Our starting design is an 85-residue helical minibinder, set against a DUF2190 family protein from Selenomonas ruminantium.

The target: MAKATFVQKGDNIDYTAAADIGYMDVVALTDRIGVALENIANGATGTVTLTGVFDFPAATGSGKALTVGEKVYWDATNSVITPTATDNIFAGYAVAAKTAAGTTARVRIG

The starting binder: SLREALRRFLDGNPLSVAAHAAELRRAARGLSREERVAELAEFIAENRDELRARLREELGTDNDGEVTDAYGRVLQALFRVVEAD

Predicted structure:
Amino acid sequence: MAKATFVQKGDNIDYTAAADIGYMDVVALTDRIGVALENIANGATGTVTLTGVFDFPAATGSGKALTVGEKVYWDATNSVITPTATDNIFAGYAVAAKTAAGTTARVRIG
Amino acid sequence: SLREALRRFLDGNPLSVAAHAAELRRAARGLSREERVAELAEFIAENRDELRARLREELGTDNDGEVTDAYGRVLQALFRVVEAD
């Protein structure tokens, strides 16, 4: 039977940047997001966290209210968290309610 | 200066930002929040490899994943301390 071998708790990964990334920037990965914990120059390797609760800029308007536990997505085009899945990257779950007009979403990303 | 306090942290007890927190806060007090973040980010960029090596040594591990997890925790703690008012 195949066995897993423990490597790390996995809160953080090494990430090699394809463009300059700033401290606290959202980092889009294949099927999720992380947050950069340091500035990472184009071509350099730096640390990205895959866990935690962060406040992000959020989409506003009709249909953009959030409830606790709701799945949310990162809209890389507009650089906001949104409840809309289509064409967006899974980000995590809202941990606080947001009114439709609210400009900030509190999200647990992992 | 903040850079001098950060150097003492790196050379001292890099597993415990808390052990250096009072000194780091005092050294940061004369800077704006933006200056504190920029100076810390610059220190980290200049010293990433040395800090990771120190953490590997202090953890007693040759496991890069363990070092990466600890390094991320240290970064988060450092920024939290220097950004605090």
């Amino acid at each position: 039977m195949a066995k897993a071998t423990f490597v790390q708790k996995g809160d953080n990964i090494d990430y090699t940047a394809a463009a300059d990334i700033g401290y606290m920037d959202v980092v889009a990965l294949t099927d999720r997001i992380g947050v950069a914990l340091e500035n990472i120059a184009n071509g350099a390797t730096g640390t990205v966290t895959l866990t935690g609760v962060f406040d992000f800029p959020a989409a506003t308007g009709s249909g953009k209210a959030l409830t606790v536990g709701e799945k949310v997505y990162w809209d890389a085009t507009n650089s906001v968290i949104t409840p809309t899945a289509t064409d967006n990257i899974f980000a995590g779950y809202a941990v606080a309610a947001k009114t439709a007009a609210g400009t900030t979403a509190r999200v647990r990303i992992g | 200066s903040l850079r001098e306090a950060l150097r003492r942290f790196l050379d001292g007890n890099p597993l415990s930002v808390a052990a250096h927190a009072a000194e780091l806060r005092r050294a940061a007090r004369g800077l704006s929040r933006e200056e504190r973040v920029a100076e810390l980010a610059e220190f980290i960029a200049e010293n990433r490899d040395e800090l990771r090596a120190r953490l590997r040594e202090e953890l007693g591990t040759d496991n890069d994943g363990e070092v990466t997890d600890a390094y991320g925790r240290v970064l988060q703690a450092l920024f939290r301390v220097v950004e605090a008012d």

Every structure and outcome here is a computer prediction, untested by experiment.

The binder lays its third and fourth helices across the target's strands and loops. From helix 3, Arg48 and Arg52 reach toward acidic target side chains. From helix 4, Thr68 rests on the target strand from Asn12 to Asp14, Asp69 meets the loop just before it, and Tyr71, Leu75, Gln76 and Phe79 cover the target's Leu37, Glu38 and Tyr23. Each round alters the best design so far, the incumbent.

Is it true that phenylalanine in place of Leu6, with alanine in place of Gly65, would leave binding unaffected? Leu6, in helix 1, has no lasting target contact, while the backbone of Gly65, in helix 4, hydrogen-bonds to the target's Gln8. No, predicted binding rises, and both swaps are kept. Ala65 retains the bond and adds packing against Gln8, while Phe6 stays out of contact. Alanine also suits a helix better than glycine, but we cannot divide the credit.

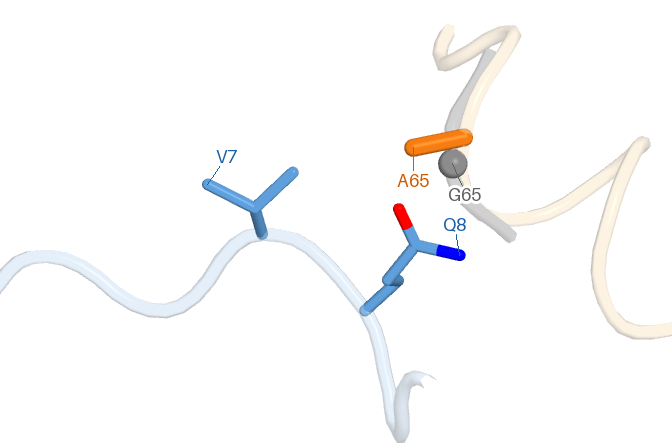
Alanine in place of Gly65 near the target's Val7 and Gln8, with the old residue gray, the new one orange and the target's residues blue. Here and below, any dashes link polar atoms that lie close in one sampled model; the text follows the consensus of the predictions, so the two can differ.

Would you call leucine in place of Thr68 a gain, a loss or neutral? The threonine lies against the target's Asn12, Ile13 and Asp14 and hydrogen-bonds to Asp14. It is a large predicted loss, so threonine stays. Leucine touches the same residues plus the target's Thr47, but probably covers the Asp14 carboxylate without offering it a polar partner.

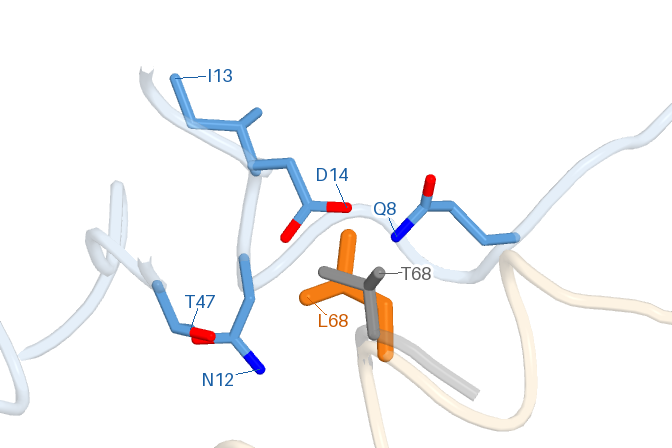
Leucine in place of Thr68, with the target's Asn12, Ile13, Asp14 and Thr47.

Does aspartate in place of Arg48 improve binding? The arginine forms salt bridges with the target's Asp14 and Glu38, touches Gly46 and hydrogen-bonds to Thr47. No, modelled binding is far worse, and the swap is dropped. The variant cannot be placed reliably on the target. Presumably a short acid both forfeits the bridges and repels the former partners.

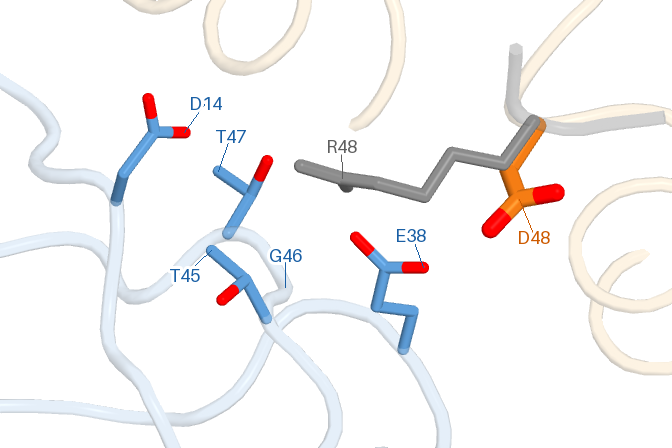
Aspartate in place of Arg48, with the target's Asp14, Glu38 and Thr47.

If glutamate went in place of Asp69, would the complex be more or less stable? The aspartate touches and hydrogen-bonds to the target's Gln8, and bonds to its backbone from Lys9 through Asn12. More stable, by prediction, and this becomes the incumbent. Glu69 keeps those bonds and adds packing against Lys9 and Gly10. The extra methylene seems to seat it better in the loop, despite the like charge of the target's Asp11 nearby. Elsewhere, binder Ile44 leaves target Glu38, and Ala65 loses its bond to Gln8.

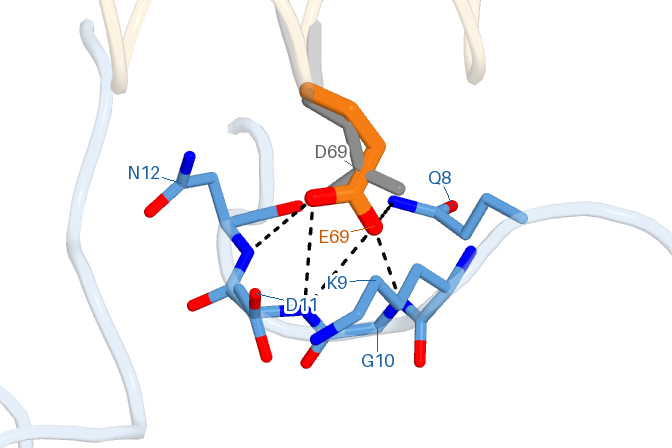
Glutamate in place of Asp69, with the target's Gln8 through Asn12.

Is it true that histidine in place of Arg48 would make no difference? The arginine still bridges the target's Asp14 and Glu38 and contacts Thr45 through Thr47. No, predicted binding drops steeply, and the incumbent stands. His48 manages only a hydrogen bond to Glu38, though binder Ala65 now touches target Val7. Shorter and mostly uncharged, histidine probably cannot serve both acids.

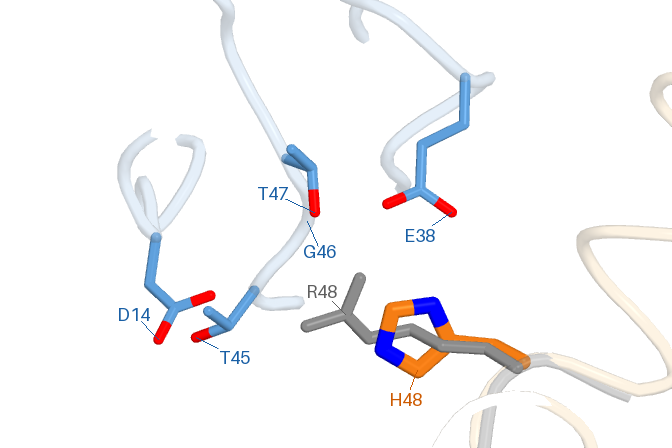
Histidine in place of Arg48, with the target's Asp14, Glu38 and Thr47.

Is glutamine in place of Glu39, a helix 3 residue with no persistent target contact, a gain, a loss or neutral? It is computed to be neutral and is not kept. Glutamine finds no partner either, so this charge seems to matter little.

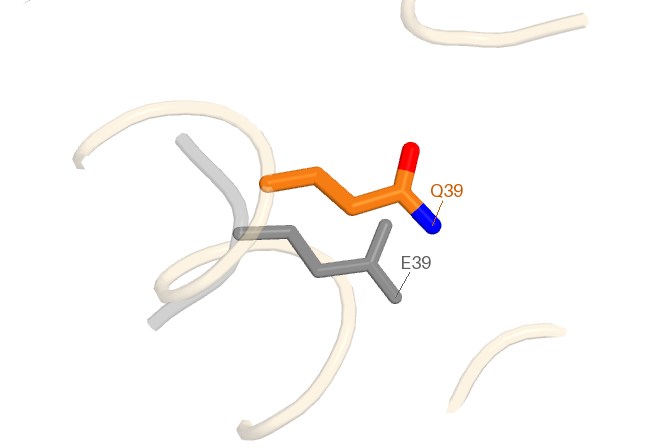
Glutamine in place of the binder's Glu39, with no target residue near enough to draw.

Does arginine in place of the binder's own Asp11, which sits in helix 1 off the interface, improve binding? No, the prediction is roughly neutral, and aspartate remains. The arginine also fails to engage the target, which probably explains why reversing the charge does so little.

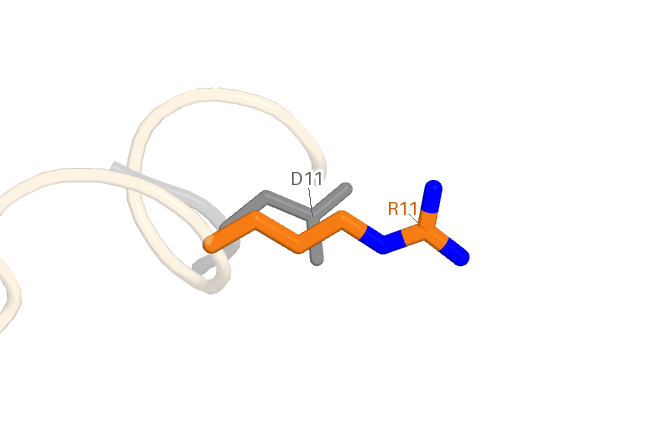
Arginine in place of the binder's Asp11, with no target residue near enough to draw.

With serine in place of Ala41, which only grazes the target's Asn39 from helix 3, would the complex be more or less stable? It is predicted to be more stable, and serine joins the incumbent. Ser41 likewise just brushes Asn39, so its own contacts do not explain the gain. A small shift in seating may, since binder Ile44 regains target Glu38 and binder Glu83 now meets target Tyr23.

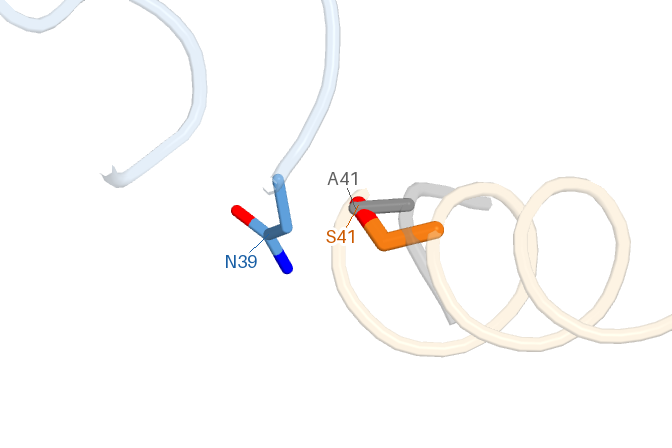
Serine in place of Ala41, beside the target's Asn39.

Would binding be unaffected by tyrosine in place of Ile44, the helix 3 residue resting against the target's Glu38? No, computed binding falls sharply, and isoleucine stays. Tyr44 hardly meets Glu38, and binder Glu83 loses its packing against target Tyr23. The ring may be too bulky for the space isoleucine fills.

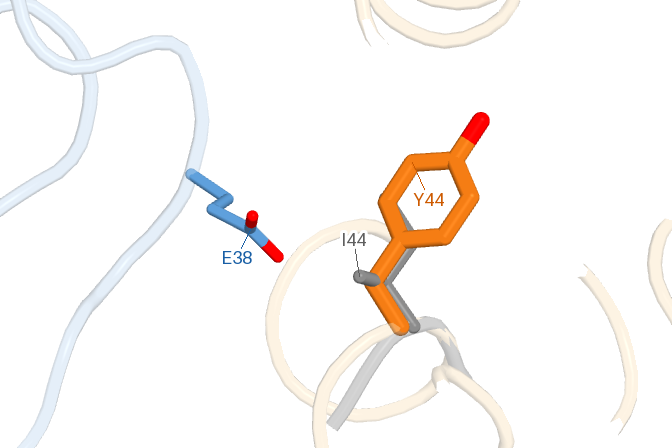
Tyrosine in place of Ile44, beside the target's Glu38.

How would you label phenylalanine in place of Ile44, at that same contact with Glu38: gain, loss or neutral? A large predicted loss, also discarded. Phe44 holds no target contact, and binder Tyr71 loses the target's Glu38 and Thr47. New packing, of Ser41 against target Asn39 and Phe79 against Glu38, does not compensate. Both rings fare badly, which points to size or shape more than to tyrosine's hydroxyl.

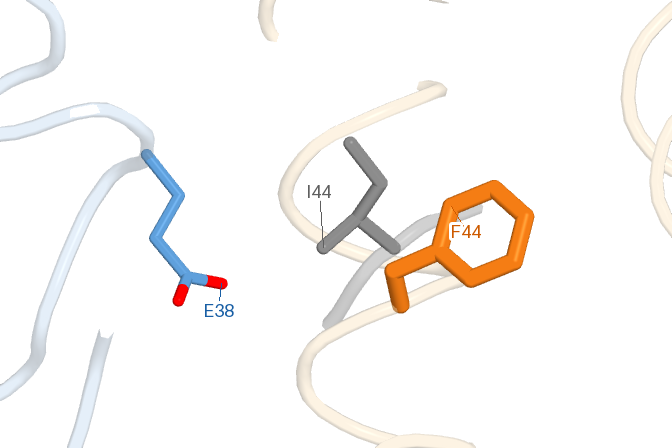
Phenylalanine in place of Ile44, beside the target's Glu38.

Does valine in place of Glu69 improve binding? The glutamate nestles against the target loop, hydrogen-bonding from Gln8 through Asn12. No, it makes predicted binding far worse, and glutamate is retained. Val69 keeps only packing against Gln8. The likely reason is that a hydrocarbon side chain cannot accept hydrogen bonds from the loop's backbone.

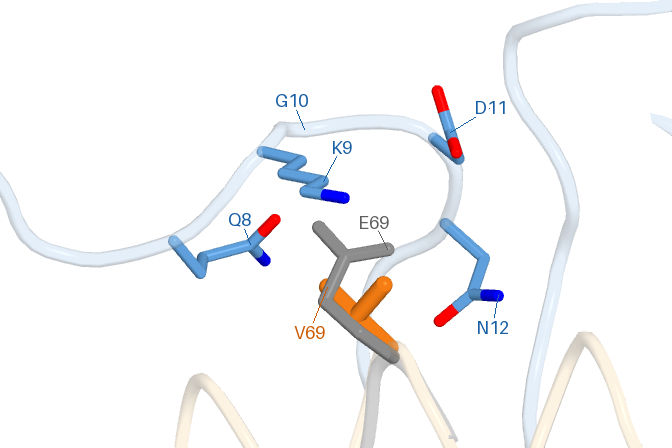
Valine in place of Glu69, with the target's Gln8 through Asn12.

If tyrosine went in place of Phe79, which leans on the target's Tyr23, would the complex be more or less stable? About equally stable in the model, so the incumbent is unchanged. Tyr79 keeps the contact, although binder Val37 loses its own with Tyr23. Either ring apparently serves here.

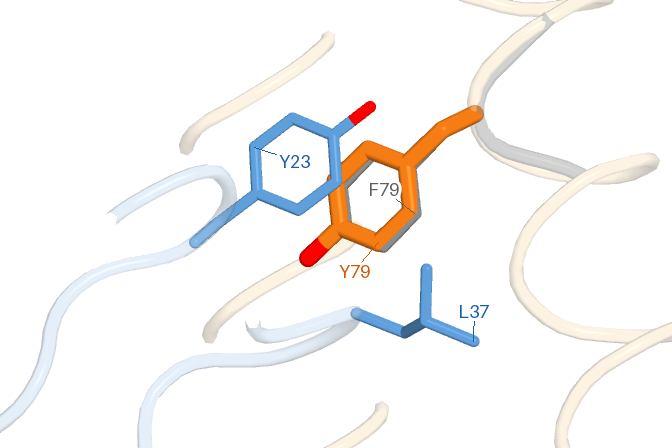
Tyrosine in place of Phe79, with the target's Tyr23 and Leu37.

Is it true that leucine in place of both Ala65 and Gly72 would leave binding as it is? Ala65 touches the target's Gln8, while Gly72, also in helix 4, skims its Asn12, Leu37 and Thr47. No, expected binding drops greatly, and neither swap is kept. No dependable arrangement of the complex emerges. Leucine at 72 may wedge the helix off the target, but either swap could be responsible.

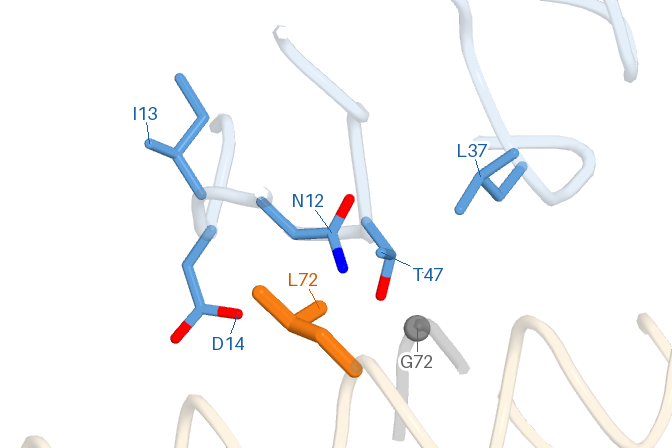
Leucine in place of Gly72, with the target's Asn12, Leu37 and Thr47.

Is proline in place of Glu83 a gain, a loss or neutral? Near the end of helix 4, this glutamate now lies against the target's Tyr23 and hydrogen-bonds to it. A predicted loss, though a less drastic one, and glutamate stays. Pro83 lets go of Tyr23, as does binder Val37. Proline cannot reproduce the side-chain bond and may also distort the helix end.

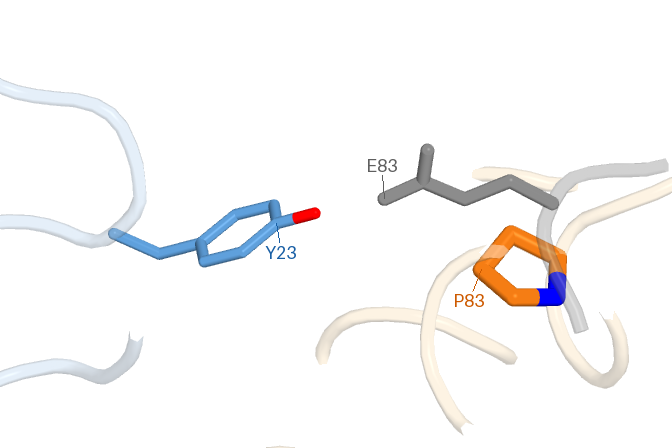
Proline in place of Glu83, beside the target's Tyr23.

Does binding improve with glutamate in place of Thr68, which sits on the target strand and bonds to its Asp14? No, it is predicted to be far worse, and the swap is set aside. The binder's placement becomes uncertain, plausibly because two acids would meet. Together with the leucine result, this suggests a site for a small hydrogen-bond donor.

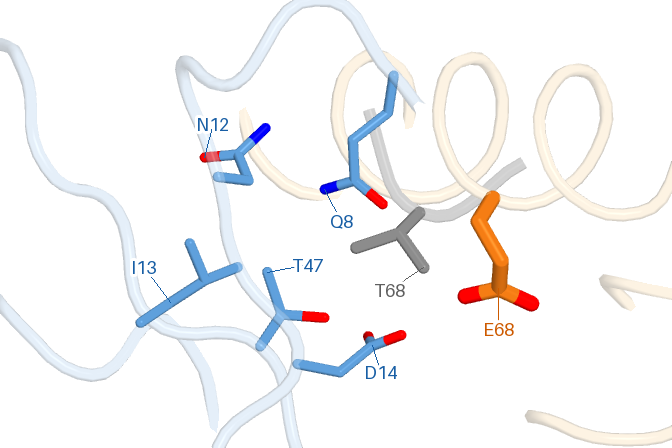
Glutamate in place of Thr68, with the target's Asn12, Ile13 and Asp14.

With asparagine in place of Gly72 and isoleucine in place of Leu75, would the complex be more or less stable? Gly72 lightly meets the target's Asn12, Leu37 and Thr47, and Leu75 presses against its Leu37 and Glu38. Much less stable, by computation, and the incumbent holds. There is no trustworthy structure to read. Crowding at 72 would fit both variants tried there, but isoleucine's different branching could also spoil the packing.

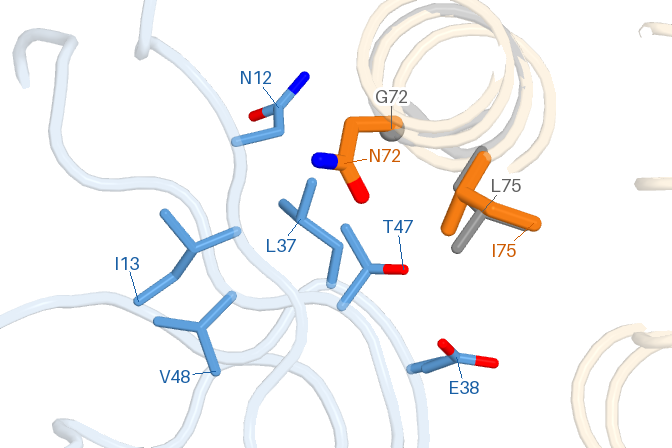
Asparagine in place of Gly72 and isoleucine in place of Leu75, laid onto the earlier design's pose near the target's Asn12, Leu37, Glu38 and Thr47.

Would lysine in place of Arg52, with leucine in place of Ala65, leave binding unaffected? Arg52 forms a salt bridge with the target's Asp14, and Ala65 rests against its Gln8. No, predicted binding falls a long way, and both are rejected. Lys52 scarcely reaches Asp14. Leu65 touches the target's Val7 and Gln8, but binder Glu69 loses its bond to the target's Lys9 backbone, and Ile44 slips off target Glu38. The missing bridge, the added bulk or both may be at fault.

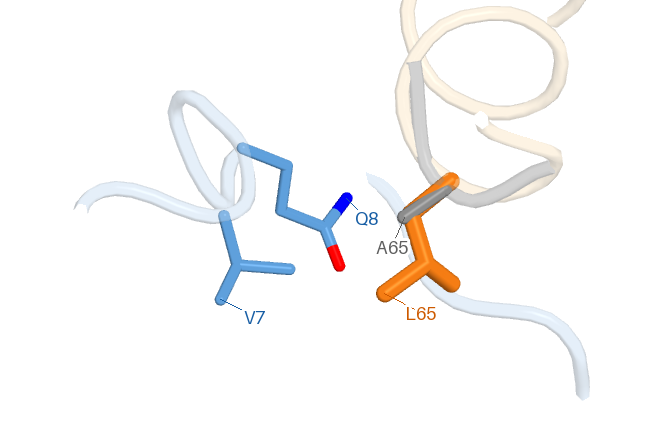
Leucine in place of Ala65, with the target's Val7 and Gln8.

The best design overall is therefore the incumbent from round eight, carrying Phe6, Ser41, Ala65 and Glu69. It is predicted to bind far better than the start, with a confidently modelled interface.

Its sequence: SLREAFRRFLDGNPLSVAAHAAELRRAARGLSREERVAELSEFIAENRDELRARLREELGTDNDAEVTEAYGRVLQALFRVVEAD

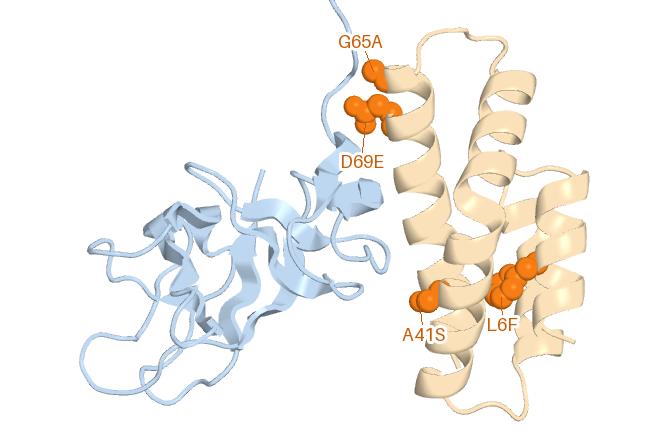
The final complex, with the target pale blue, the binder pale orange and the side chains that differ from the start as orange spheres.

So what does this target want from a binder? The predictions favor an acid at binder position 69, glutamate over aspartate, to hydrogen-bond with the target backbone from Lys9 to Asn12. For the target's Asp14 and Glu38, they favor arginine at 48, threonine at 68 and isoleucine at 44, with serine at 41 perhaps helping indirectly. Arginine at 52, leucine at 75 and small residues at 65 and 72 look preferable too, though these were changed only in pairs. Binder Tyr71 adds contact with Glu38, while the target's Tyr23 suits phenylalanine or tyrosine at 79 and glutamate at 83.

The predictions argue against aromatic rings at 44, shorter side chains without a positive charge at 48, larger or acidic ones at 68, a nonpolar one at 69, proline at 83 and, more tentatively, added bulk at 65 and 72.